Designing a minibinder against a DUF2383 domain-containing protein

A tryptophan, the only one in the target, sits on a helix beside a phenylalanine and within a turn of two isoleucines. The target is a DUF2383 domain-containing protein from Bacillota, and the surrounding site also offers glutamates, lysines and glycines. The binder has 80 residues, with four strands and a helix. All structures and binding effects described here come from computation, and none has been measured at the bench.

Target sequence: MYIMQKETVVITLNEFLEGNYMAVHAYERYIEQVEDPKIKKGLQTIQQDHKQHALKIAEQIQNLGGVAVDGVGLAGTISEWFQKIKGDQKTEEVLQAALKGEEKGIESTEKLVRGDLDERSLELVRWVLNEDRRHIKQLKQLKQLLH

Starting binder sequence: MKRLTKTVTDKGLEITIIVDLEQNPEDGSVTVTVRARGLDHEVAETIVISKEDADLAGAFPAQDAIRRVRRQFVAEVLAQ

Folding the sequences together gives this model.
């Protein structure tokens, strides 16, 4: 892979990595607001998936000779500010916010894959997209537990 | 108002990203102003996020704006 192509892929993957860090931070706030142990556990499982995705993306960036962005930085601080201004949410509102966040994450990631990604990176992105679609199903199942 | 600042390197350019966050107390909407500065060049964008979108989507539209402004800054500087 030529250096210029790797640099473009690295930038794209770092944007993808930032999105996954945003999801991890958002789920931390969702988990904090939910007391029902089954729903809390379901949210924790999804958060762990996003953590694992971030680790895999960072590894691929490193394999391409790039430097993976830090997990905290500007993206994390902005996410914390938005969570703070929301105030307390009921469990159903938390699950709706999580569903919307996963949908927006999928839309953003689909836009990123229109660029020139190498085969290995595209395989990784497709895998994460499939996982994110599964998260929507999991969140809908958690929402049914409220009844 | 909350102001956040971070310096990043993109395509060899050192870029200062400035993000201003302010919630309107009347309707709960959030105004996000993003600036990218470096050399003698600046790119900026302002978006307004409804209260409903801020409650549901959180920071996501703000992160999209940061990416747009950074990419535009790089494109404009490299075209000079």
């Amino acid at each position: 892979m030529y250096i210029m192509q790797k640099e473009t892929v690295v930038i794209t993957l770092n944007e993808f990595l930032e999105g996954n860090y945003m999801a991890v931070h958002a789920y931390e706030r969702y988990i904090e607001q939910v007391e029902d142990p089954k729903i809390k556990k379901g949210l924790q499982t999804i958060q762990q998936d996003h953590k694992q995705h971030a680790l895999k993306i960072a590894e691929q960036i490193q394999n391409l000779g790039g430097v993976a962005v830090d997990g905290v930085g500007l993206a994390g601080t902005i996410s914390e500010w938005f969570q703070k201004i929301k105030g307390d949410q009921k469990t159903e509102e938390v699950l709706q916010a999580a569903l919307k966040g996963e949908e927006k994450g999928i839309e953003s990631t689909e836009k990123l894959v229109r660029g020139d990604l190498d085969e290995r990176s595209l395989e990784l992105v497709r895998w994460v997209l499939n996982e994110d679609r599964r998260h929507i199903k999991q969140l809908k199942q958690l929402k049914q537990l409220l009844h | 108002m909350k102001r956040l600042t971070k310096t990043v390197t993109d395509k060899g350019l050192e870029i200062t990203i400035i993000v201003d966050l302010e919630q309107n107390p009347e309707d709960g909407s959030v105004t996000v102003t993003v600036r990218a500065r470096g050399l003698d060049h600046e790119v900026a964008e302002t978006i307004v996020i409804s209260k409903e979108d801020a409650d549901l989507a959180g920071a996501f539209p703000a992160q999209d704006a940061i990416r747009r402004v950074r990419r535009q800054f790089v494109a404009e500087v490299l075209a000079q």

Each round edits the best design so far and is judged against it. Target residues are labelled as such, and all others belong to the binder.

Round 1. Q: In what direction, if any, would L4A with A59S move predicted binding? A: Neither way; it stays about level. On strand 1, L4 rests against target L74, T77 and I78, whereas the smaller A4 meets target W81. In the helix, S59 keeps target I78 and F82 but leaves S79. New contacts elsewhere, including I17 with target L74, may offset the losses. The starting design stays.

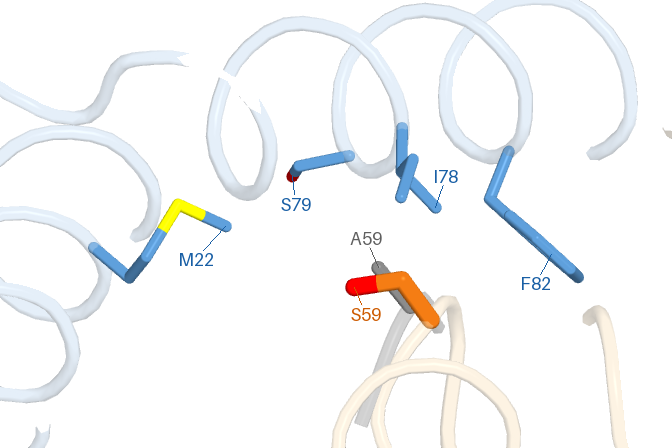
A59S near target M22, I78, S79 and F82, with the old side chain gray, the new one orange and target residues blue. The close-ups each come from a single predicted structure, whose polar contacts are dashed; the text goes by what most predictions agree on, which may be fewer bonds.

Round 2. Q: Is the variant with Q23L and I66V a predicted gain, loss or neutral for binding? A: Neutral. On strand 2, leucine keeps the glutamine's contact with target I85 and adds target W81, while helix position 66 only grazes target L74 and I78 with either side chain. The extra nonpolar contact brings no evident benefit, and neither edit is kept.

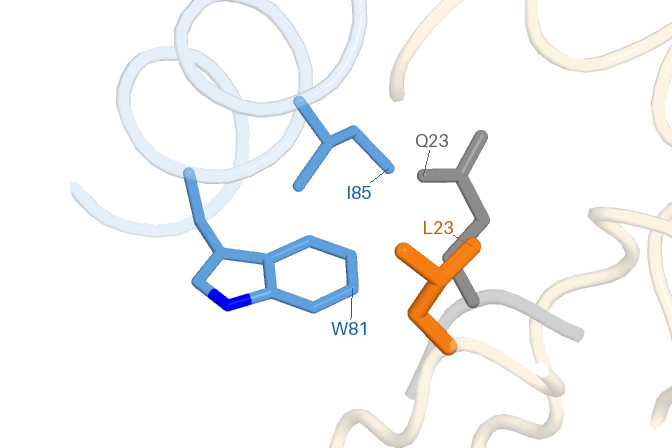
Q23L beside target W81 and I85.

Round 3. Q: What is A57S expected to do to the interaction? A: Nothing notable; it holds. This helix alanine just brushes target K100, and serine brushes target K100 and K104. The added hydroxyl seems to find no firm partner, and A57 stays.

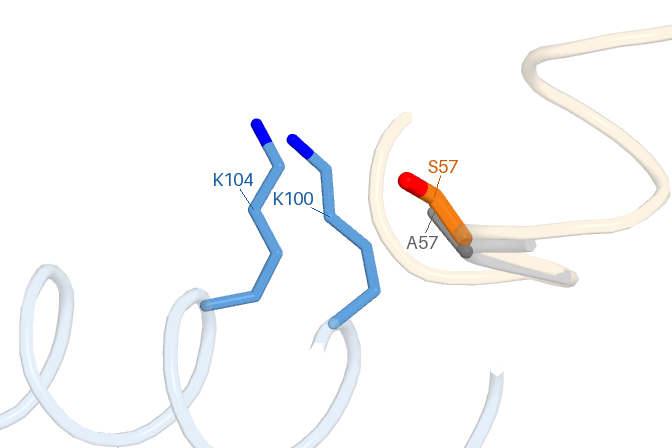
A57S with target K100 and K104.

Round 4. Q: Do K6L and R70M give better predicted affinity than the best design so far? A: No, poorer affinity. Strand 1 position 6 touches target L74 as lysine or leucine. In the helix, M70 still lies against target E15 but, being uncharged, cannot keep the arginine's salt bridge. That is a plausible cost, though the edits are not tested apart. Both are dropped.

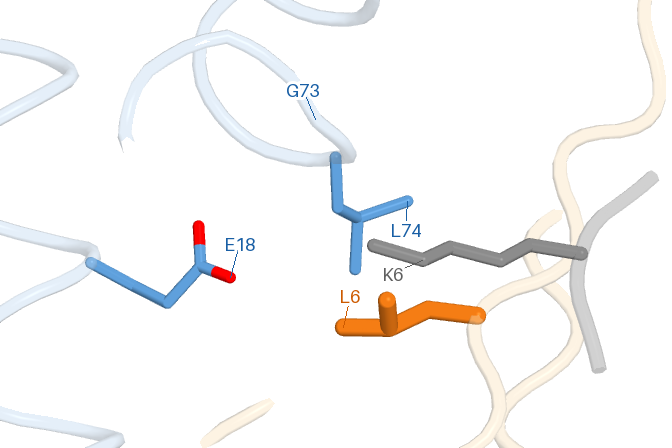
K6L near target E18, G73 and L74.

Round 5. Q: Which way, if any, would K2Y move computed binding? A: It stays about where it was. Lysine and tyrosine at this strand 1 position both lean on target W81. An aromatic ring apparently offers the tryptophan little more than the lysine's long chain does, and K2 remains.

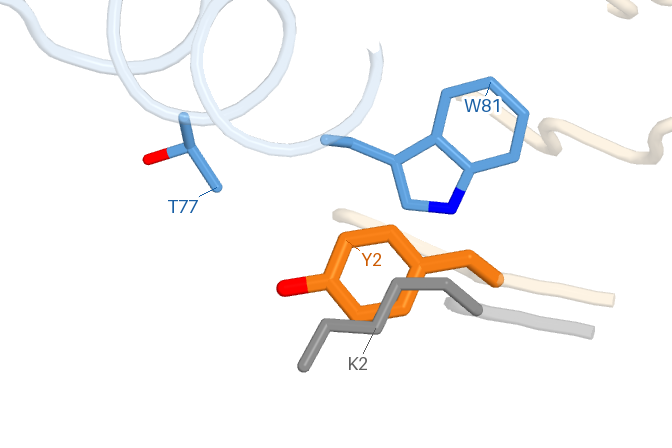
K2Y beside target T77 and W81.

Round 6. Q: Should K11R be labelled a gain, a loss or neutral for modelled binding? A: A gain. The loop lysine only skims target E7, T8 and I11, while arginine settles against target E7 and I11, perhaps helped by its broad, flat tip. I17 also picks up target L74. The R70 salt bridge to target E15 disappears, so a design can improve without it. K11R is carried forward.

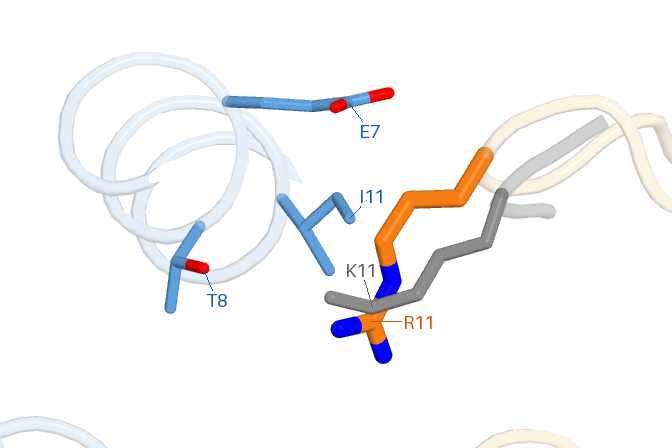
K11R with target E7, T8 and I11.

Round 7. Q: What does L21F do to the predicted interaction? A: It loosens it. On strand 2, leucine contacts target W81, and phenylalanine reaches target I78 and F82 as well. A ring looks well suited to such nonpolar neighbours, and the contacts do not explain the setback. L21 stays.

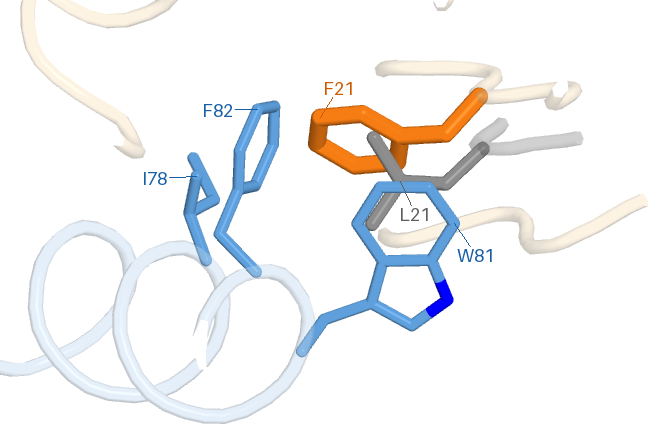
L21F among target I78, W81 and F82.

Round 8. Q: Do V19M and A54L improve on the computed affinity of the best design so far? A: Yes, they improve it. On strand 2, V19 hardly reaches target L74 and I78, while the longer methionine lies against both. Loop position 54 keeps target F82, now with a larger nonpolar side chain. Elsewhere K6 gains a salt bridge to target E18, and R11 slips off target E7. Fuller coverage of the hydrophobic patch probably helps, though neither edit can claim the credit alone. Both are carried forward.

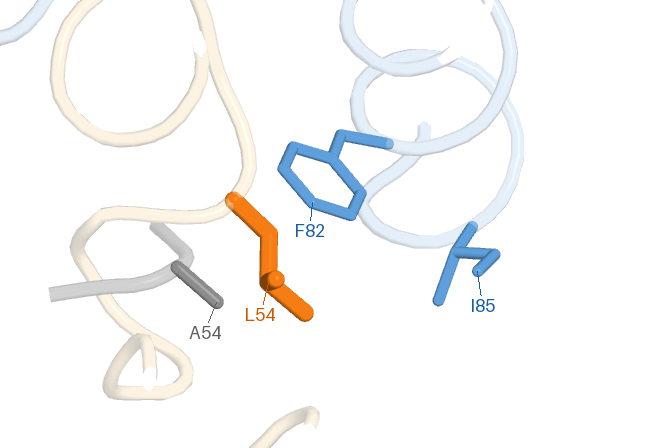
A54L beside target F82 and I85.

Round 9. Q: In what direction, if any, would D55T with R68W shift predicted binding? A: No real shift. Loop residue D55 has hydrogen bonds to target Y30 and Q83 and a salt bridge to target K86; threonine simply rests against target K86 and A97. In the helix, W68 removes a positive charge near target K111 but finds no lasting partner. Lost bonds may be balanced by reduced repulsion and a new salt bridge from R71 to target E15. Neither edit is kept.

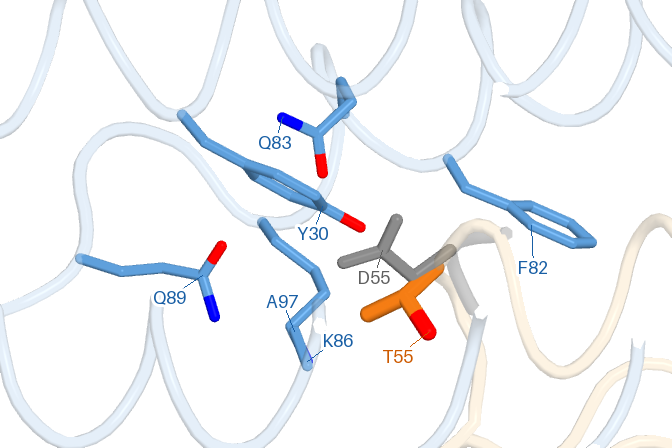
D55T with target Y30, Q83, K86 and A97.

Round 10. Q: Is K6E with L54I a gain, a loss or neutral for expected binding? A: A large loss. Reversing the charge at position 6 removes the salt bridge to target E18, although E6 hydrogen-bonds to the backbone of target L74. I54 still meets target F82, but the binder shifts, and M19 and L21 lose target L74 and I78 respectively. Repulsion from target E18 may contribute, as may isoleucine's different branching. Both edits are discarded.

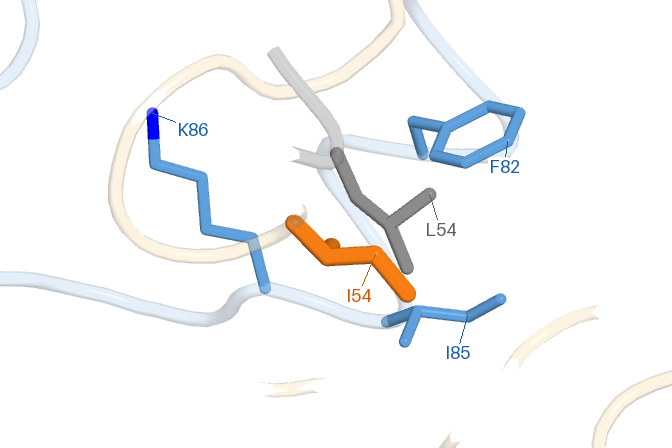
L54I near target F82, I85 and K86.

Round 11. Q: What are D53E and R70D predicted to do to the interaction? A: They loosen it greatly. In the best design so far, loop residue D53 pairs with target K100, and R70 again pairs with target E15. Neither replacement holds a stable contact, and the binder changes position. An acid facing target E15 is a likely source of trouble, but the longer acid at 53 loses its salt bridge too. Neither is adopted.

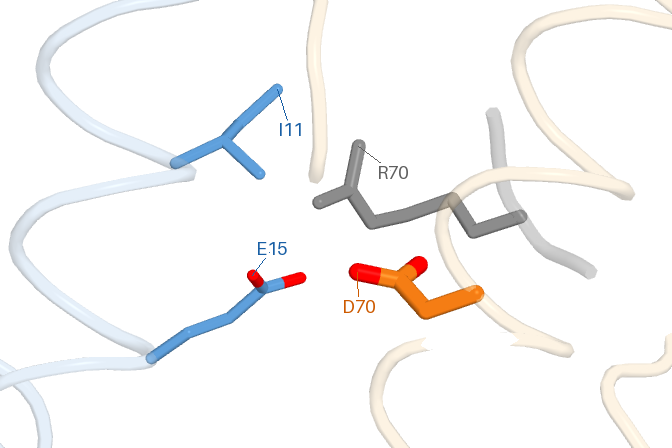
R70D with target I11 and E15.

Round 12. Q: Do A59D and Q63M give better modelled affinity than the best design so far? A: No, far poorer. In the helix, A59 sits against target S79; aspartate hydrogen-bonds to that residue's backbone but presses its charge against target I78 and F82. M63 adds contacts with target M22 and I78 while giving up the glutamine's hydrogen bond to the backbone of target E15. The binder moves, possibly because burying a charge among nonpolar groups is costly. Both edits are dropped.

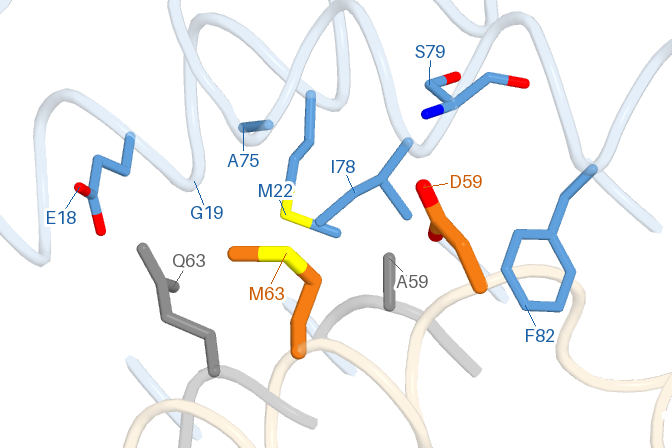
A59D and Q63M among target M22, A75, I78, S79 and F82.

Round 13. Q: Which way, if any, would L56F with A57L move computed binding? A: Sharply downward. Near the start of the helix, L56 nestles among target M22, A23, A26 and G101. Phenylalanine lies instead against target Q96 and K100, with the binder displaced, while position 57 touches target K100 before and after. The ring may be too bulky for the leucine's pocket, though L57 could share the blame. Neither edit is kept.

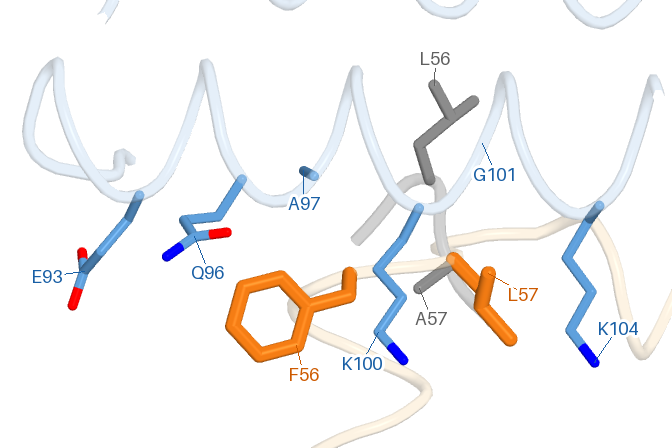
L56F and A57L near target Q96, K100 and G101, with the earlier binder superimposed.

Round 14. Q: Does R11S with F60Y count as a predicted gain, loss or neutral? A: Neutral. By now R11 makes only glancing contact with target E7 and T8, and serine is similarly marginal. In the helix, Y60 keeps the phenylalanine's contacts with target G19, M22, K104 and G105, loses target S108, and hydrogen-bonds to the backbone of target G19. Either flat ring seems to suit a surface where glycines leave room. R11 and F60 remain.

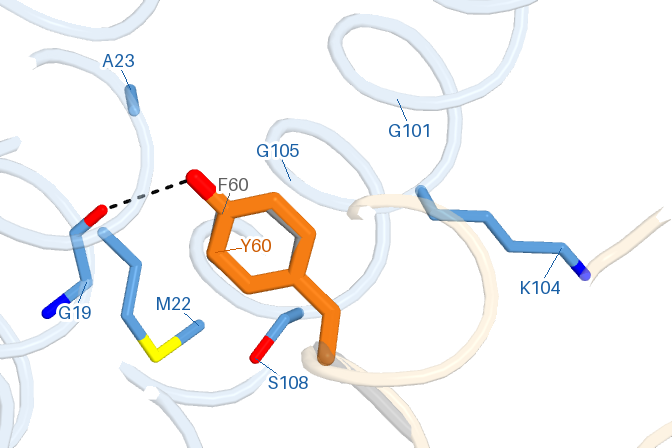
F60Y with target G19, M22, K104, G105 and S108.

Round 15. Q: What do D10F and L56T do to the modelled interaction? A: They weaken it. Position 10 on strand 1 contacts target I11 either way. The shorter, more polar T56 only grazes target M22, A26 and G101, where leucine fitted closely. Together with round 13, this suggests a pocket matched to leucine, although neither round isolates that position. Both edits are set aside.

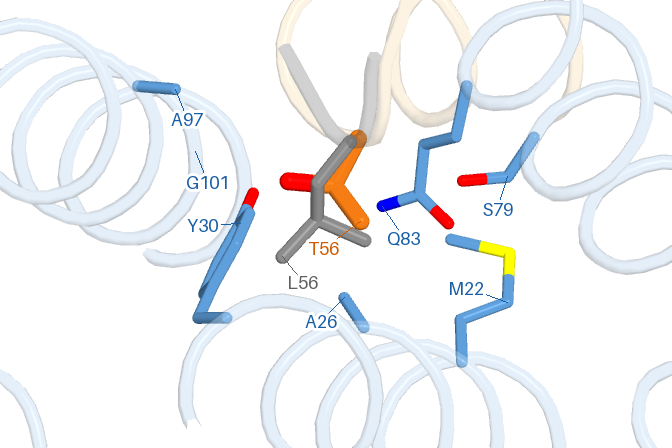
L56T near target M22, A26, Y30 and G101.

Round 16. Q: Do R67V and R70L beat the predicted affinity of the best design so far? A: No, it is far poorer. Before the edits, helix residue R67 lies against target E15 and L112, and R70 forms a salt bridge with target E15. The variant cannot be placed reliably on the target, so its contacts are unknown. Removing two positive charges beside that glutamate is a reasonable suspect. The arginines stay.

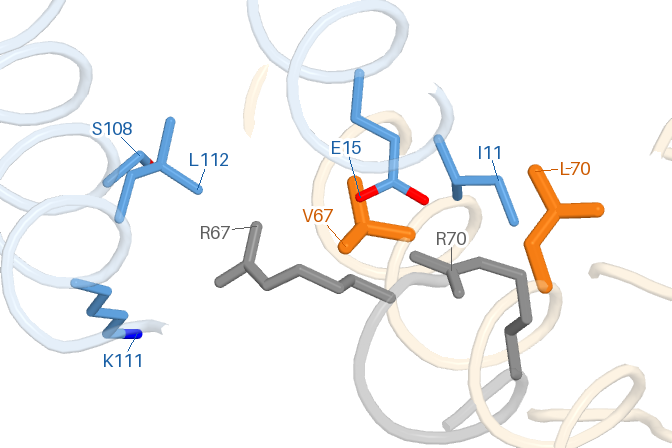
R67V and R70L with target I11, E15, K111 and L112.

Round 17. Q: In what direction, if any, would I49K with F60I move expected binding? A: Downward. On strand 4, I49 contacts target F82, whereas lysine finds no steady partner. I60 retains target K104 and G105 but loses target G19, M22 and S108. Each edit gives up packing, and either could account for the decline. Neither is carried forward.

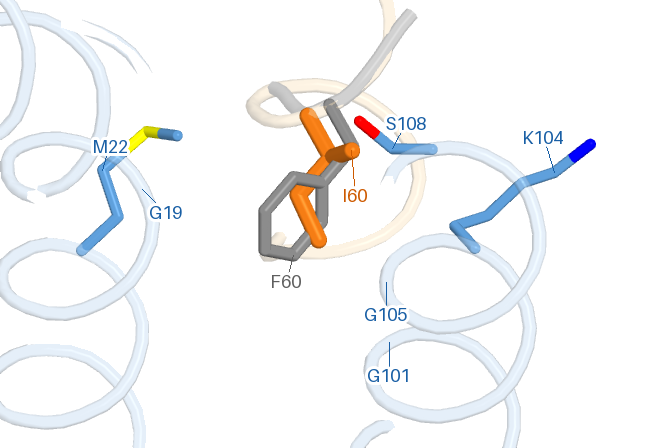
F60I among target G19, M22, K104, G105 and S108.

Round 18. Q: Is R11F with P61E a gain, a loss or neutral for computed binding? A: A gain. Where the loop arginine hardly touched, F11 lies against target M4, E7, T8 and I11 and makes a backbone hydrogen bond to target E7. In the helix, E61 engages target K104, which proline only brushed. R71 gains a salt bridge to target E15, while K6 loses its own to target E18. The ring's broad packing and an acid near a lysine may both help, and both edits are kept.

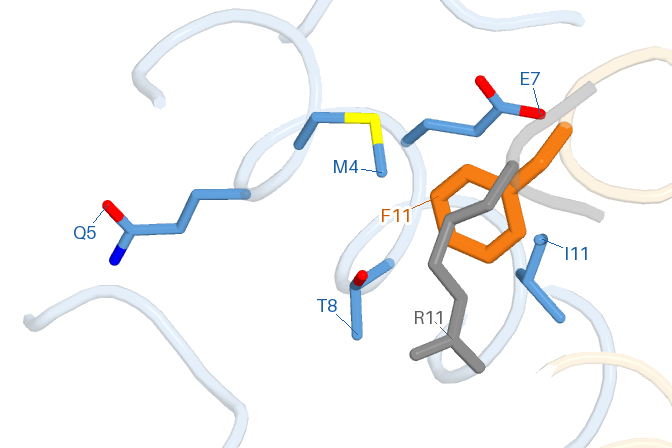
R11F with target M4, E7, T8 and I11.

Round 19. Q: What do G58F and R71E do to the predicted interaction? A: They loosen it. In the helix, F58 reaches target I78 and F82, where glycine made almost no contact. E71, however, loses the arginine's hydrogen bond to target T12 and salt bridge to target E15. R70 also loses its bridge, and D64 ends up near that same target glutamate. Charge repulsion may outweigh the added packing, though the ring could also crowd the interface. Both edits are dropped.

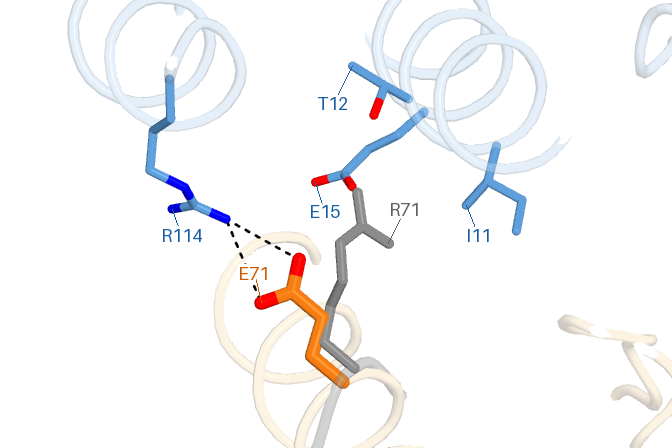
R71E near target I11, T12, E15 and R114.

The best design overall comes from round 18. It differs from the start by K11F, V19M, A54L and P61E, is predicted to bind far better, and has a confidently modelled interface.

Final binder sequence: MKRLTKTVTDFGLEITIIMDLEQNPEDGSVTVTVRARGLDHEVAETIVISKEDLDLAGAFEAQDAIRRVRRQFVAEVLAQ

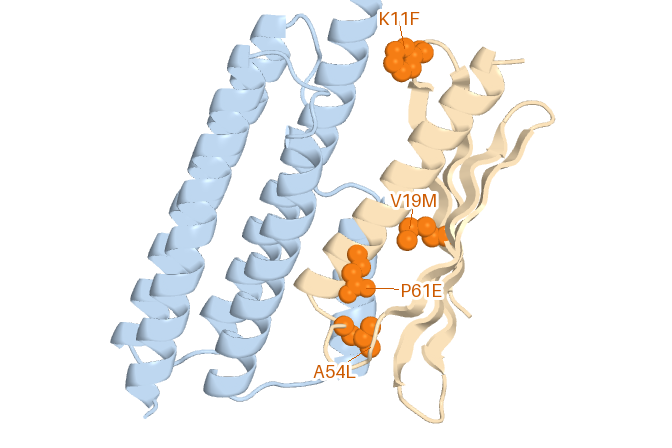
The whole final complex, with the target pale blue, the binder pale orange and side chains that differ from the start as orange spheres.

The predictions favor a binder that covers target L74, I78, W81 and F82 with aliphatic or flexible nonpolar side chains, here L4, I17, M19, L21, I49 and L54. They favor leucine at 56 in the pocket by target A23 and A26, an aromatic ring at 60 over target G19 and G105, and a large side chain at 11 that can lie along the target's first helix. Around this packing, they favor complementary charges: arginines at 67, 70 and 71 near target E15, and acids at 53 and 61 near target K100 and K104. Many of these preferences are inferred from paired edits. Positions 2, 23, 55, 66 and 68 tolerate the replacements tried.

The designs predicted to bind less well suggest avoiding acids at 6, 70 and 71, which face target glutamates, and charges at 49 and 59, beside the hydrophobic patch. They also argue against stripping the helix of the arginines near target E15, and against swapping leucine for phenylalanine at 21 or 56, where fit appears to matter more than size.